Q: The target is the toxin CcdB from Lelliottia: MQFTVYRNANKSTVYPYLLDVQSDIIDDLDKRMMIPLSPVDKFPGKWPDRIMPIVRLTDGNDYFAIVIEMVGVPKRGIGADFCSAMTYRNEIKAAIDFVFDGI

The starting nanobody, numbered sequentially along its chain, is: QVQLVESGGGPVEAGGSLRLSCAASGRTFDIFVMAWFRQAPGKEREFLSVLVLKTGFTSIADSVKGRFTMSRDPAKITVYLQMNGLKPEDTAVYYCAAKRLSTEIPKSPEDLFDDWGQGTQVTVSS

Co-folded model of the target and the binder:
Amino acid sequence: MQFTVYRNANKSTVYPYLLDVQSDIIDDLDKRMMIPLSPVDKFPGKWPDRIMPIVRLTDGNDYFAIVIEMVGVPKRGIGADFCSAMTYRNEIKAAIDFVFDGI
Amino acid sequence: QVQLVESGGGPVEAGGSLRLSCAASGRTFDIFVMAWFRQAPGKEREFLSVLVLKTGFTSIADSVKGRFTMSRDPAKITVYLQMNGLKPEDTAVYYCAAKRLSTEIPKSPEDLFDDWGQGTQVTVSS
């Protein structure tokens, strides 16, 4: 479901979660378009917030949404749903638009 | 199989300007974005700017906004960093990096950019 955060089924400490950005109207594909989420402490230093917006998940931790790594993930690589990121919809869409449309 | 070569570094007085270049060669057709970073001695690598090659759109770090601008040569895979109003704090090795289109989730944070240049030294004297 769009703007739902799922666990990474391939178990990754660097990218433990996947953010679904695919339209819910398009649900019959073998893959879904996902943005990997990484704990902010995995990326030391200063990083561009326009293409790596920060989302806080229900575990109380901050994660970079790494828009330039958006990729189609096979449904078998998509684990259990964890939480909603709907409150970050505008920030995530702005980052996607910047990478692909520049506005 | 991509080589990135930075140039244009060197000594400069405070308040001066430099223009860095990064030329990409080899297998360049799938490069998606290029970026500039810098690293001062004993400090972590700092992001400066990123450019989406297809559109030319840029984002620049707040620490250098208004002083640094990134651009590209549309005829070749070359990006530039124009640095104005240079300060002694800007003294660092400046790195160019490139990211190819992703086909799978990366395995580590240092793999976010696929290719890195050797760096060019910028030294700003007071």
């Amino acid at each position: 479901m769009q703007f739902t955060v799922y666990r990474n089924a391939n178990k990754s400490t660097v990218y433990p979660y996947l953010l679904d950005v695919q339209s819910d109207i398009i649900d019959d594909l073998d893959k879904r378009m996902m943005i990997p989420l990484s704990p902010v402490d995995k990326f030391p230093g200063k990083w561009p917030d326009r293409i790596m917006p920060i989302v806080r998940l229900t575990d109380g931790n901050d994660y970079f949404a790494i828009v330039i790594e958006m990729v189609g993930v096979p449904k078998r690589g998509i684990g259990a749903d964890f939480c909603s990121a709907m409150t970050y919809r505008n920030e995530i869409k702005a980052a996607i638009d910047f990478v692909f449309d520049g506005i | 199989q991509v080589q990135l070569v930075e140039s244009g570094g060197g000594p400069v007085e405070a308040g001066g300007s430099l223009r860095l270049s990064c030329a990409a060669s080899g297998r360049t057709f799938d490069i998606f974005v290029m970026a500039w970073f810098r690293q001062a001695p004993g400090k972590e690598r700092e992001f400066l700017s990123v450019l989406v090659l297809k559109t030319g759109f840029t984002s620049i770090a707040d620490s250098v906004k208004g002083r640094f601008t990134m651009s590209r040569d549309p005829a070749k895979i070359t990006v530039y960093l124009q640095m104005n109003g240079l300060k002694p704090e800007d003294t660092a090795v400046y790195y160019c990096a490139a990211k190819r289109l992703s086909t799978e989730i990366p395995k580590s944070p240092e793999d976010l950019f696929d290719d890195w240049g050797q760096g060019t030294q910028v030294t700003v004297s007071s």

A: All structures and binding outcomes here are computed by a model rather than measured.

Q: What does p.Ser59Arg + p.Ser108Thr do to the nanobody in the first round?

A: The variant is expected to be a weaker binder, so the starting design remains the current lead. CDR2 gains a long, positive side chain and CDR3 a methyl group, but neither design has a reliable placement on the target to explain the result.

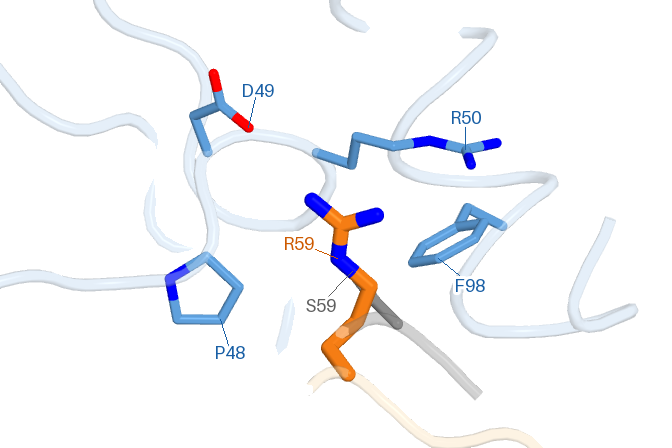
Binder mutation p.Ser59Arg, with the old side chain gray, the new one orange, and target Pro48, Asp49, Arg50 and Phe98 blue. Each close-up shows one of several predicted models, with close polar atoms joined by dashes; the text follows the consensus of the predictions, so the two can differ.

Q: How about p.Lys99Met + p.Phe113Val, both in CDR3?

A: A weaker binder is expected. The pair removes a positive charge and an aromatic ring, though the binding geometry is too uncertain to say what either touches.

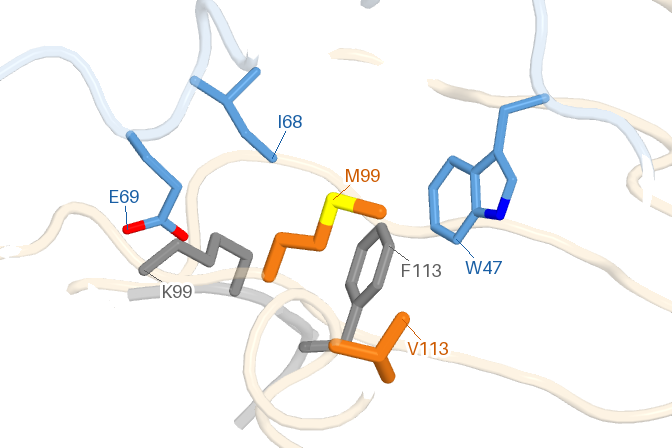
Mutations p.Lys99Met + p.Phe113Val with target Trp47, Ile68 and Glu69.

Q: And p.Pro109Met + p.Leu112His in the same loop?

A: This is also expected to bind more weakly than the current lead. Methionine loosens the backbone and histidine is more polar than leucine, but there are no dependable contacts to interpret.

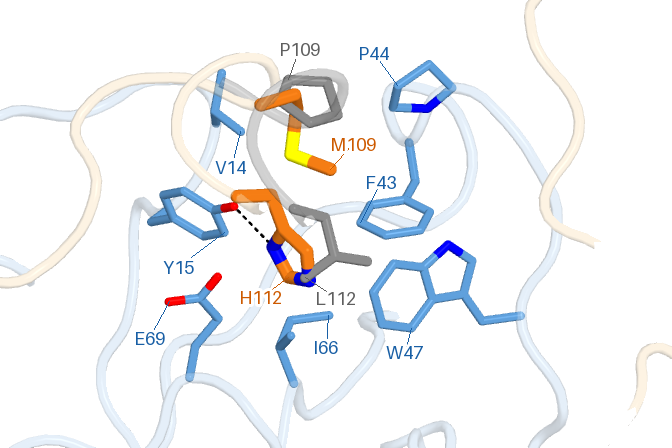
Mutations p.Pro109Met + p.Leu112His with target residues including Val14, Phe43 and Trp47.

Q: What comes of p.Val52Ala + p.Leu112Phe?

A: The prediction is a weaker binder. One hydrophobic side chain shrinks in CDR2 while another grows in CDR3, and the nanobody's placement stays unresolved.

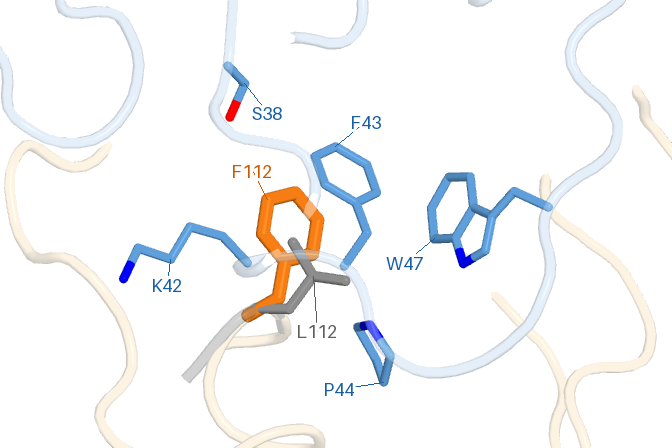
Mutation p.Leu112Phe near target Phe43 and Trp47, with the old binder laid onto the new pose.

Q: Does p.Ser108Tyr + p.Phe113Arg make a difference?

A: It is expected to give a weaker binder. CDR3 gains a ring at one position and trades a ring for a charge at the other, with no trustworthy complex before or after.

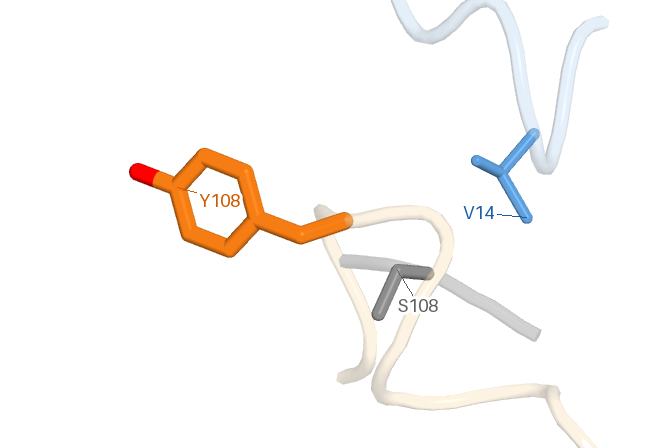
Mutation p.Ser108Tyr beside target Val14.

Q: What about p.Lys99Ile + p.Ser102Asp?

A: Weaker binding is expected than for the starting design, which is still the current lead. Both mutations make CDR3 more negative, but the modelled geometry is too doubtful to show why that might matter.

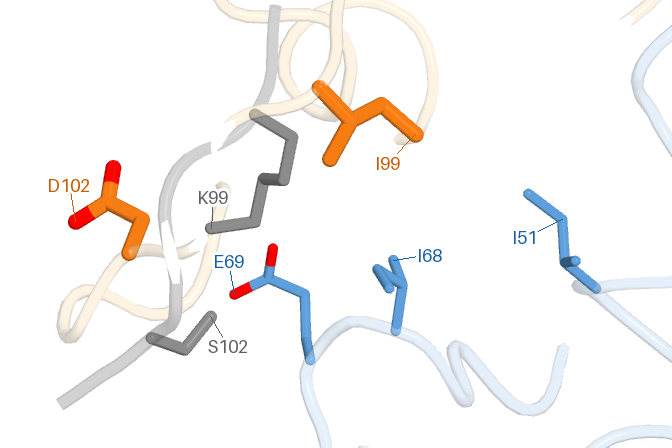
Mutations p.Lys99Ile + p.Ser102Asp with target Ile51, Ile68 and Glu69.

Q: How does p.Lys99Tyr + p.Leu112Trp fare?

A: It too is expected to be a weaker binder. Adding these bulky aromatics to CDR3 leaves the binding mode unsettled, so the cause is unclear.

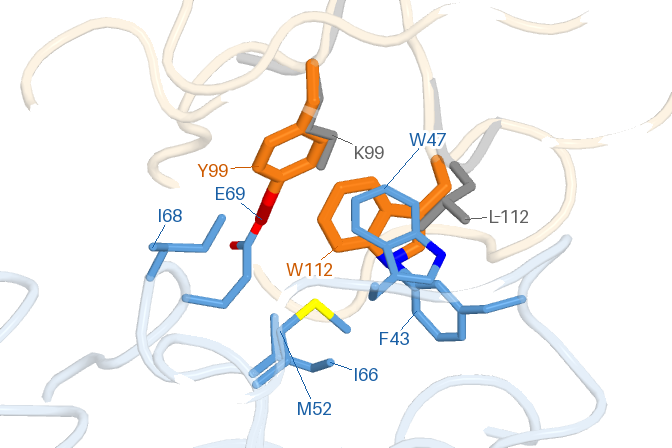
Mutations p.Lys99Tyr + p.Leu112Trp near target Trp47, Ile68 and Glu69, with the old binder laid onto the new pose.

Q: What happens with p.Phe32Leu + p.Thr58Ser?

A: This variant is expected to be a stronger binder and becomes the current lead. Unlike the starting design, it settles into a credible position. Binder Leu32, in CDR1, rests against target Val99, while binder Ser58, in CDR2, grazes target Phe98. Leucine is a natural hydrophobic partner for valine, but this round cannot divide the credit between the mutations.

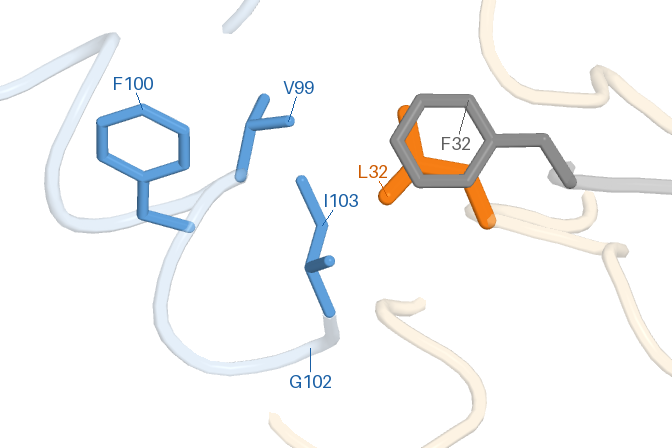
Mutation p.Phe32Leu with target Val99, Phe100, Gly102 and Ile103.

Q: On that background, what does p.Ser108Gly + p.Phe113Leu do?

A: A much weaker binder is expected. In the current lead's CDR3, Ser108 brushes target Tyr15 and Phe113 lies against target Ile68, whereas the variant cannot be placed reliably. A more flexible loop, the missing ring or both could be responsible.

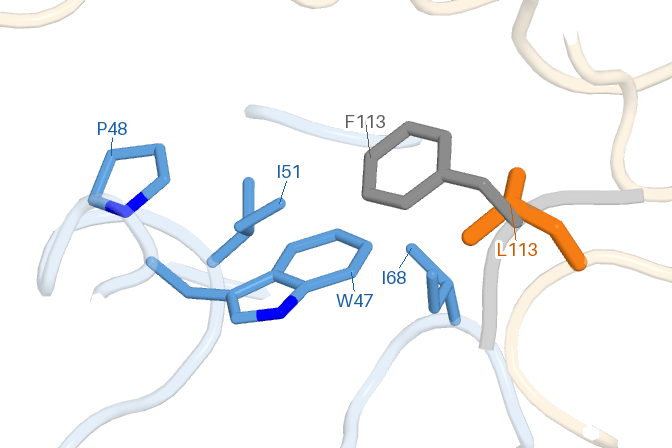
Mutation p.Phe113Leu with target Trp47, Pro48, Ile51 and Ile68.

Q: And p.Leu32Phe + p.Phe57Leu?

A: Binding is expected to be about the same, so neither mutation is kept. The restored binder Phe32 reaches target Ile68 and Phe100 as well as Val99. In CDR2, Leu57 packs against target Phe98, where the old ring only skims target Phe98 and Asp101. The extra packing brings no net predicted benefit, although opposing effects could be cancelling.

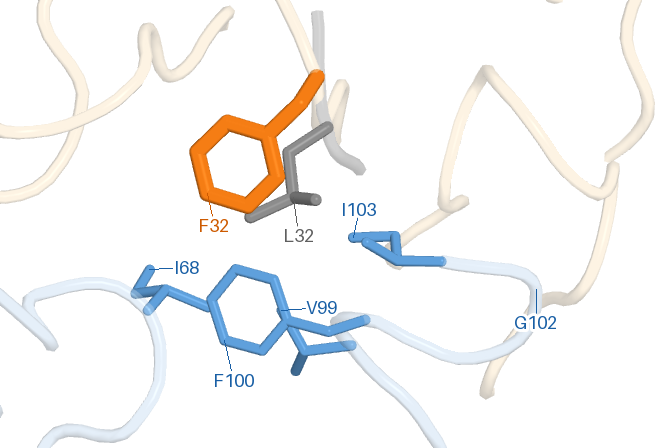
Mutation p.Leu32Phe with target residues including Ile68, Val99 and Phe100.

Q: What is the outcome of p.Val50Leu + p.Phe113His?

A: The result is expected to be a weaker binder. Beforehand, binder Val50 in CDR2 contacts target Phe98, and binder Phe113 contacts target Ile68. Afterwards the placement is uncertain. Leucine may fit less well than valine, or histidine may be too polar for an isoleucine partner.

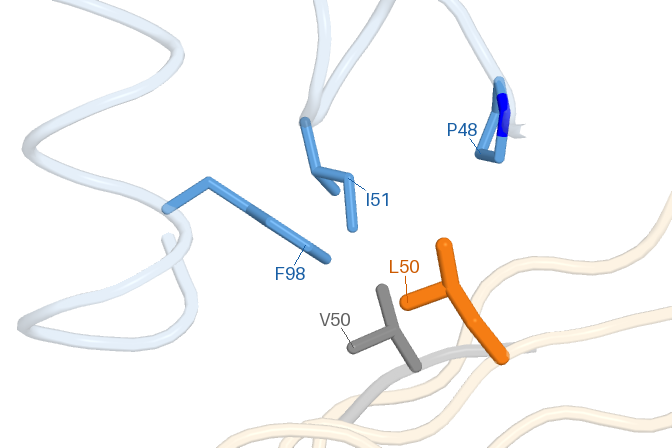
Mutation p.Val50Leu with target Pro48, Ile51 and Phe98.

Q: How about p.Phe57Arg + p.Glu110Asp?

A: A much stronger binder is expected, and this becomes the current lead, still carrying Leu32 and Ser58. Where binder Phe57 makes only glancing contact, Arg57 hydrogen-bonds to the backbone of target Asp97, Phe98 and Asp101, and packs against that Phe98. Arginine's guanidinium group can donate to several carbonyls at once, which plausibly suits the end of this target helix.

In CDR3, Asp110 lightly touches target Phe43, whereas Glu110 has no persistent partner. Elsewhere, binder Leu112 shifts from target Ile68 to Ile66, binder Glu44 loses a hydrogen bond to the target Gly45 backbone, and binder Thr55 leaves target Asp101. The arginine's bonds are the likeliest explanation, but neither mutation is tested alone.

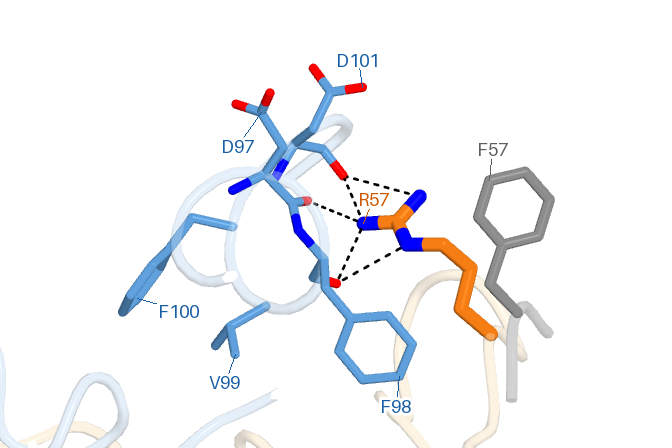
Mutation p.Phe57Arg with target Asp97 through Asp101.

Q: What follows from p.Leu101Ile + p.Lys107Ser in CDR3?

A: It is expected to be a comparable binder, and the current lead stays. Binder position 101 loses a faint contact with target Phe100, and position 107 has no lasting contact either way. Binder Leu112 exchanges target Phe43 and Ile66 for Ile68. The mutated side chains seem peripheral to the interface.

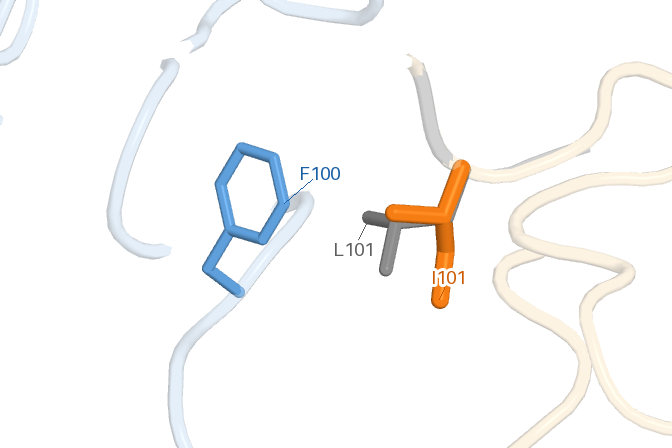
Mutation p.Leu101Ile beside target Phe100.

Q: And p.Phe29Ser + p.Thr103Ser?

A: Expected binding is essentially unchanged, so these are not carried forward. Position 29 in CDR1 has no steady partner in either form, and position 103 in CDR3 just reaches target Val71 in both. Binder Glu44 regains its bond to target Gly45, binder Phe113 meets target Trp47, and binder Leu112 moves from target Ile66 to Ile68, all without evident advantage.

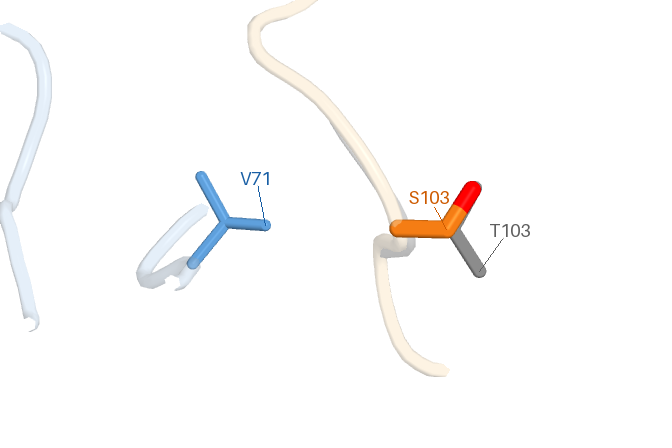
Mutation p.Thr103Ser beside target Val71.

Q: What does p.Leu101Tyr + p.Pro106Leu give?

A: This pair is expected to make a far weaker binder. In the current lead's CDR3, Pro106 nestles against target Tyr15 and Glu69, and Leu101 grazes target Phe100. The variant has no dependable placement. Proline may hold the loop in shape, though the bulkier tyrosine could also interfere.

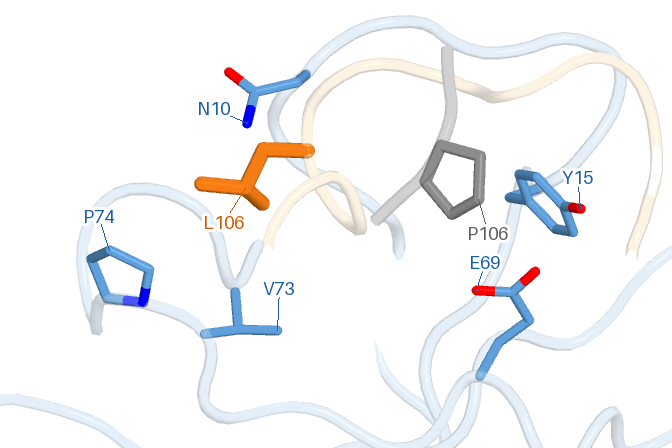
Mutation p.Pro106Leu near target Tyr15 and Glu69, with the variant laid onto the earlier design's pose.

Q: How does p.Pro106Gln + p.Pro109Thr compare with the current lead?

A: It is expected to bind much more weakly. Binder Pro106 normally meets target Tyr15 and Glu69, and binder Pro109 sits on target Val14. Without them the complex becomes uncertain, perhaps because CDR3 loses both rigidity and compact packing surfaces.

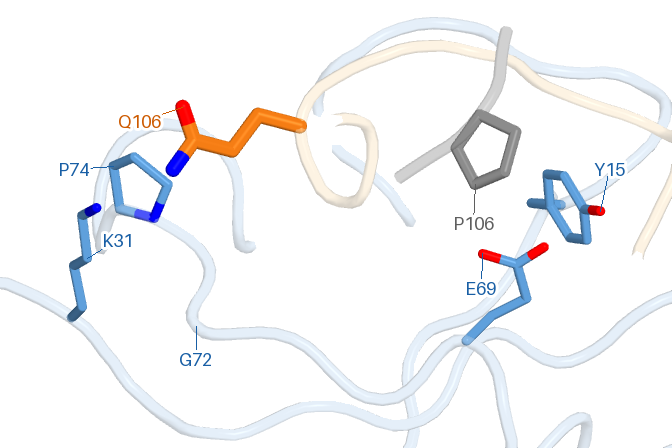
Mutation p.Pro106Gln near target Tyr15 and Glu69, with the variant superimposed on the earlier design's pose.

Q: What about p.Val50Met + p.Leu112Phe?

A: The expectation is a much weaker binder. In the current lead, Val50 lightly touches target Ile51 and Phe98, while Leu112 fits among target Phe43, Trp47, Met52 and Ile66. Both replacements are hydrophobic, so size or shape may be the problem, but the variant's position is too uncertain to confirm that.

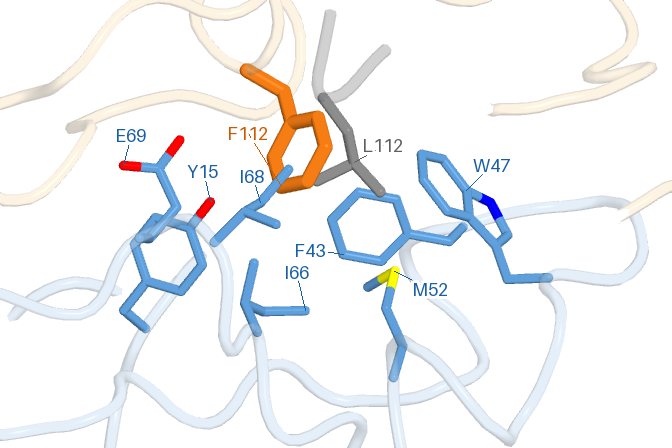
Mutation p.Leu112Phe with target residues including Phe43, Trp47, Met52 and Ile66.

Q: And p.Val50Asn + p.Pro106Asp?

A: This is expected to be a far weaker binder as well, with no reliable contacts to inspect. Judging from the current lead, asparagine would bring a polar group toward target Ile51 and Phe98, and aspartate would replace a rigid ring with a negative charge near target Glu69. Either could be costly.

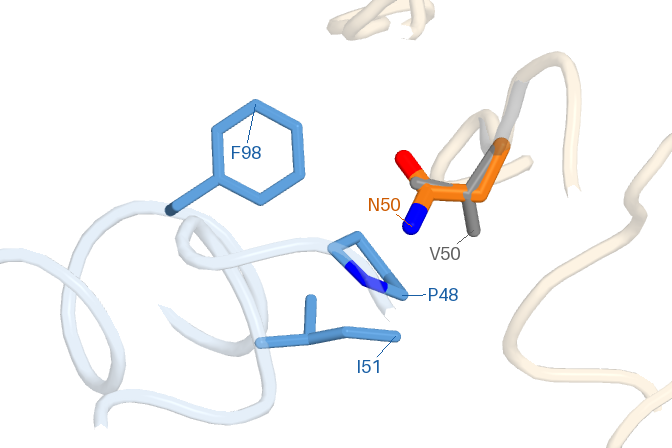
Mutation p.Val50Asn near target Pro48, Ile51 and Phe98, with the variant laid onto the earlier design's pose.

Q: Which design comes out best overall?

A: The one carrying p.Phe32Leu + p.Phe57Arg + p.Thr58Ser + p.Glu110Asp. It is expected to be a much stronger binder than the start, with moderate confidence in its modelled interface.

Its sequence is: QVQLVESGGGPVEAGGSLRLSCAASGRTFDILVMAWFRQAPGKEREFLSVLVLKTGRSSIADSVKGRFTMSRDPAKITVYLQMNGLKPEDTAVYYCAAKRLSTEIPKSPDDLFDDWGQGTQVTVSS

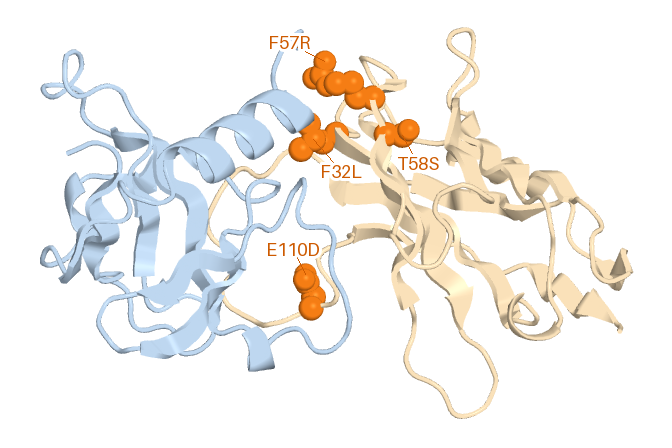
The whole final complex, with the target pale blue, the binder pale orange and side chains that differ from the start as orange spheres.

Q: What does this target want from a binder?

A: The predictions favor hydrophobic packing with a few polar anchors. Binder Arg57 bonds to the target backbone around Phe98, while binder Lys99 and Ser102 give target Glu69 a salt bridge and a hydrogen bond, respectively.

For packing, they favor leucine or phenylalanine at binder position 32, against target Ile68, Val99 and Phe100, and binder Val52 against target Phe98 and Val99. In CDR3, Ile105 covers target Tyr15, Leu18, Pro36, Val71 and Val73, prolines suit positions 106 and 109, and Leu112 fills the patch around target Trp47. Framework Phe37 and Phe47 meet target Trp47 and Pro48.

They disfavor replacing those prolines, putting aromatics at binder position 112, or substituting binder Val50, Lys99, Ser108 or Phe113. Because the mutations all come in pairs, each single-position preference remains an inference.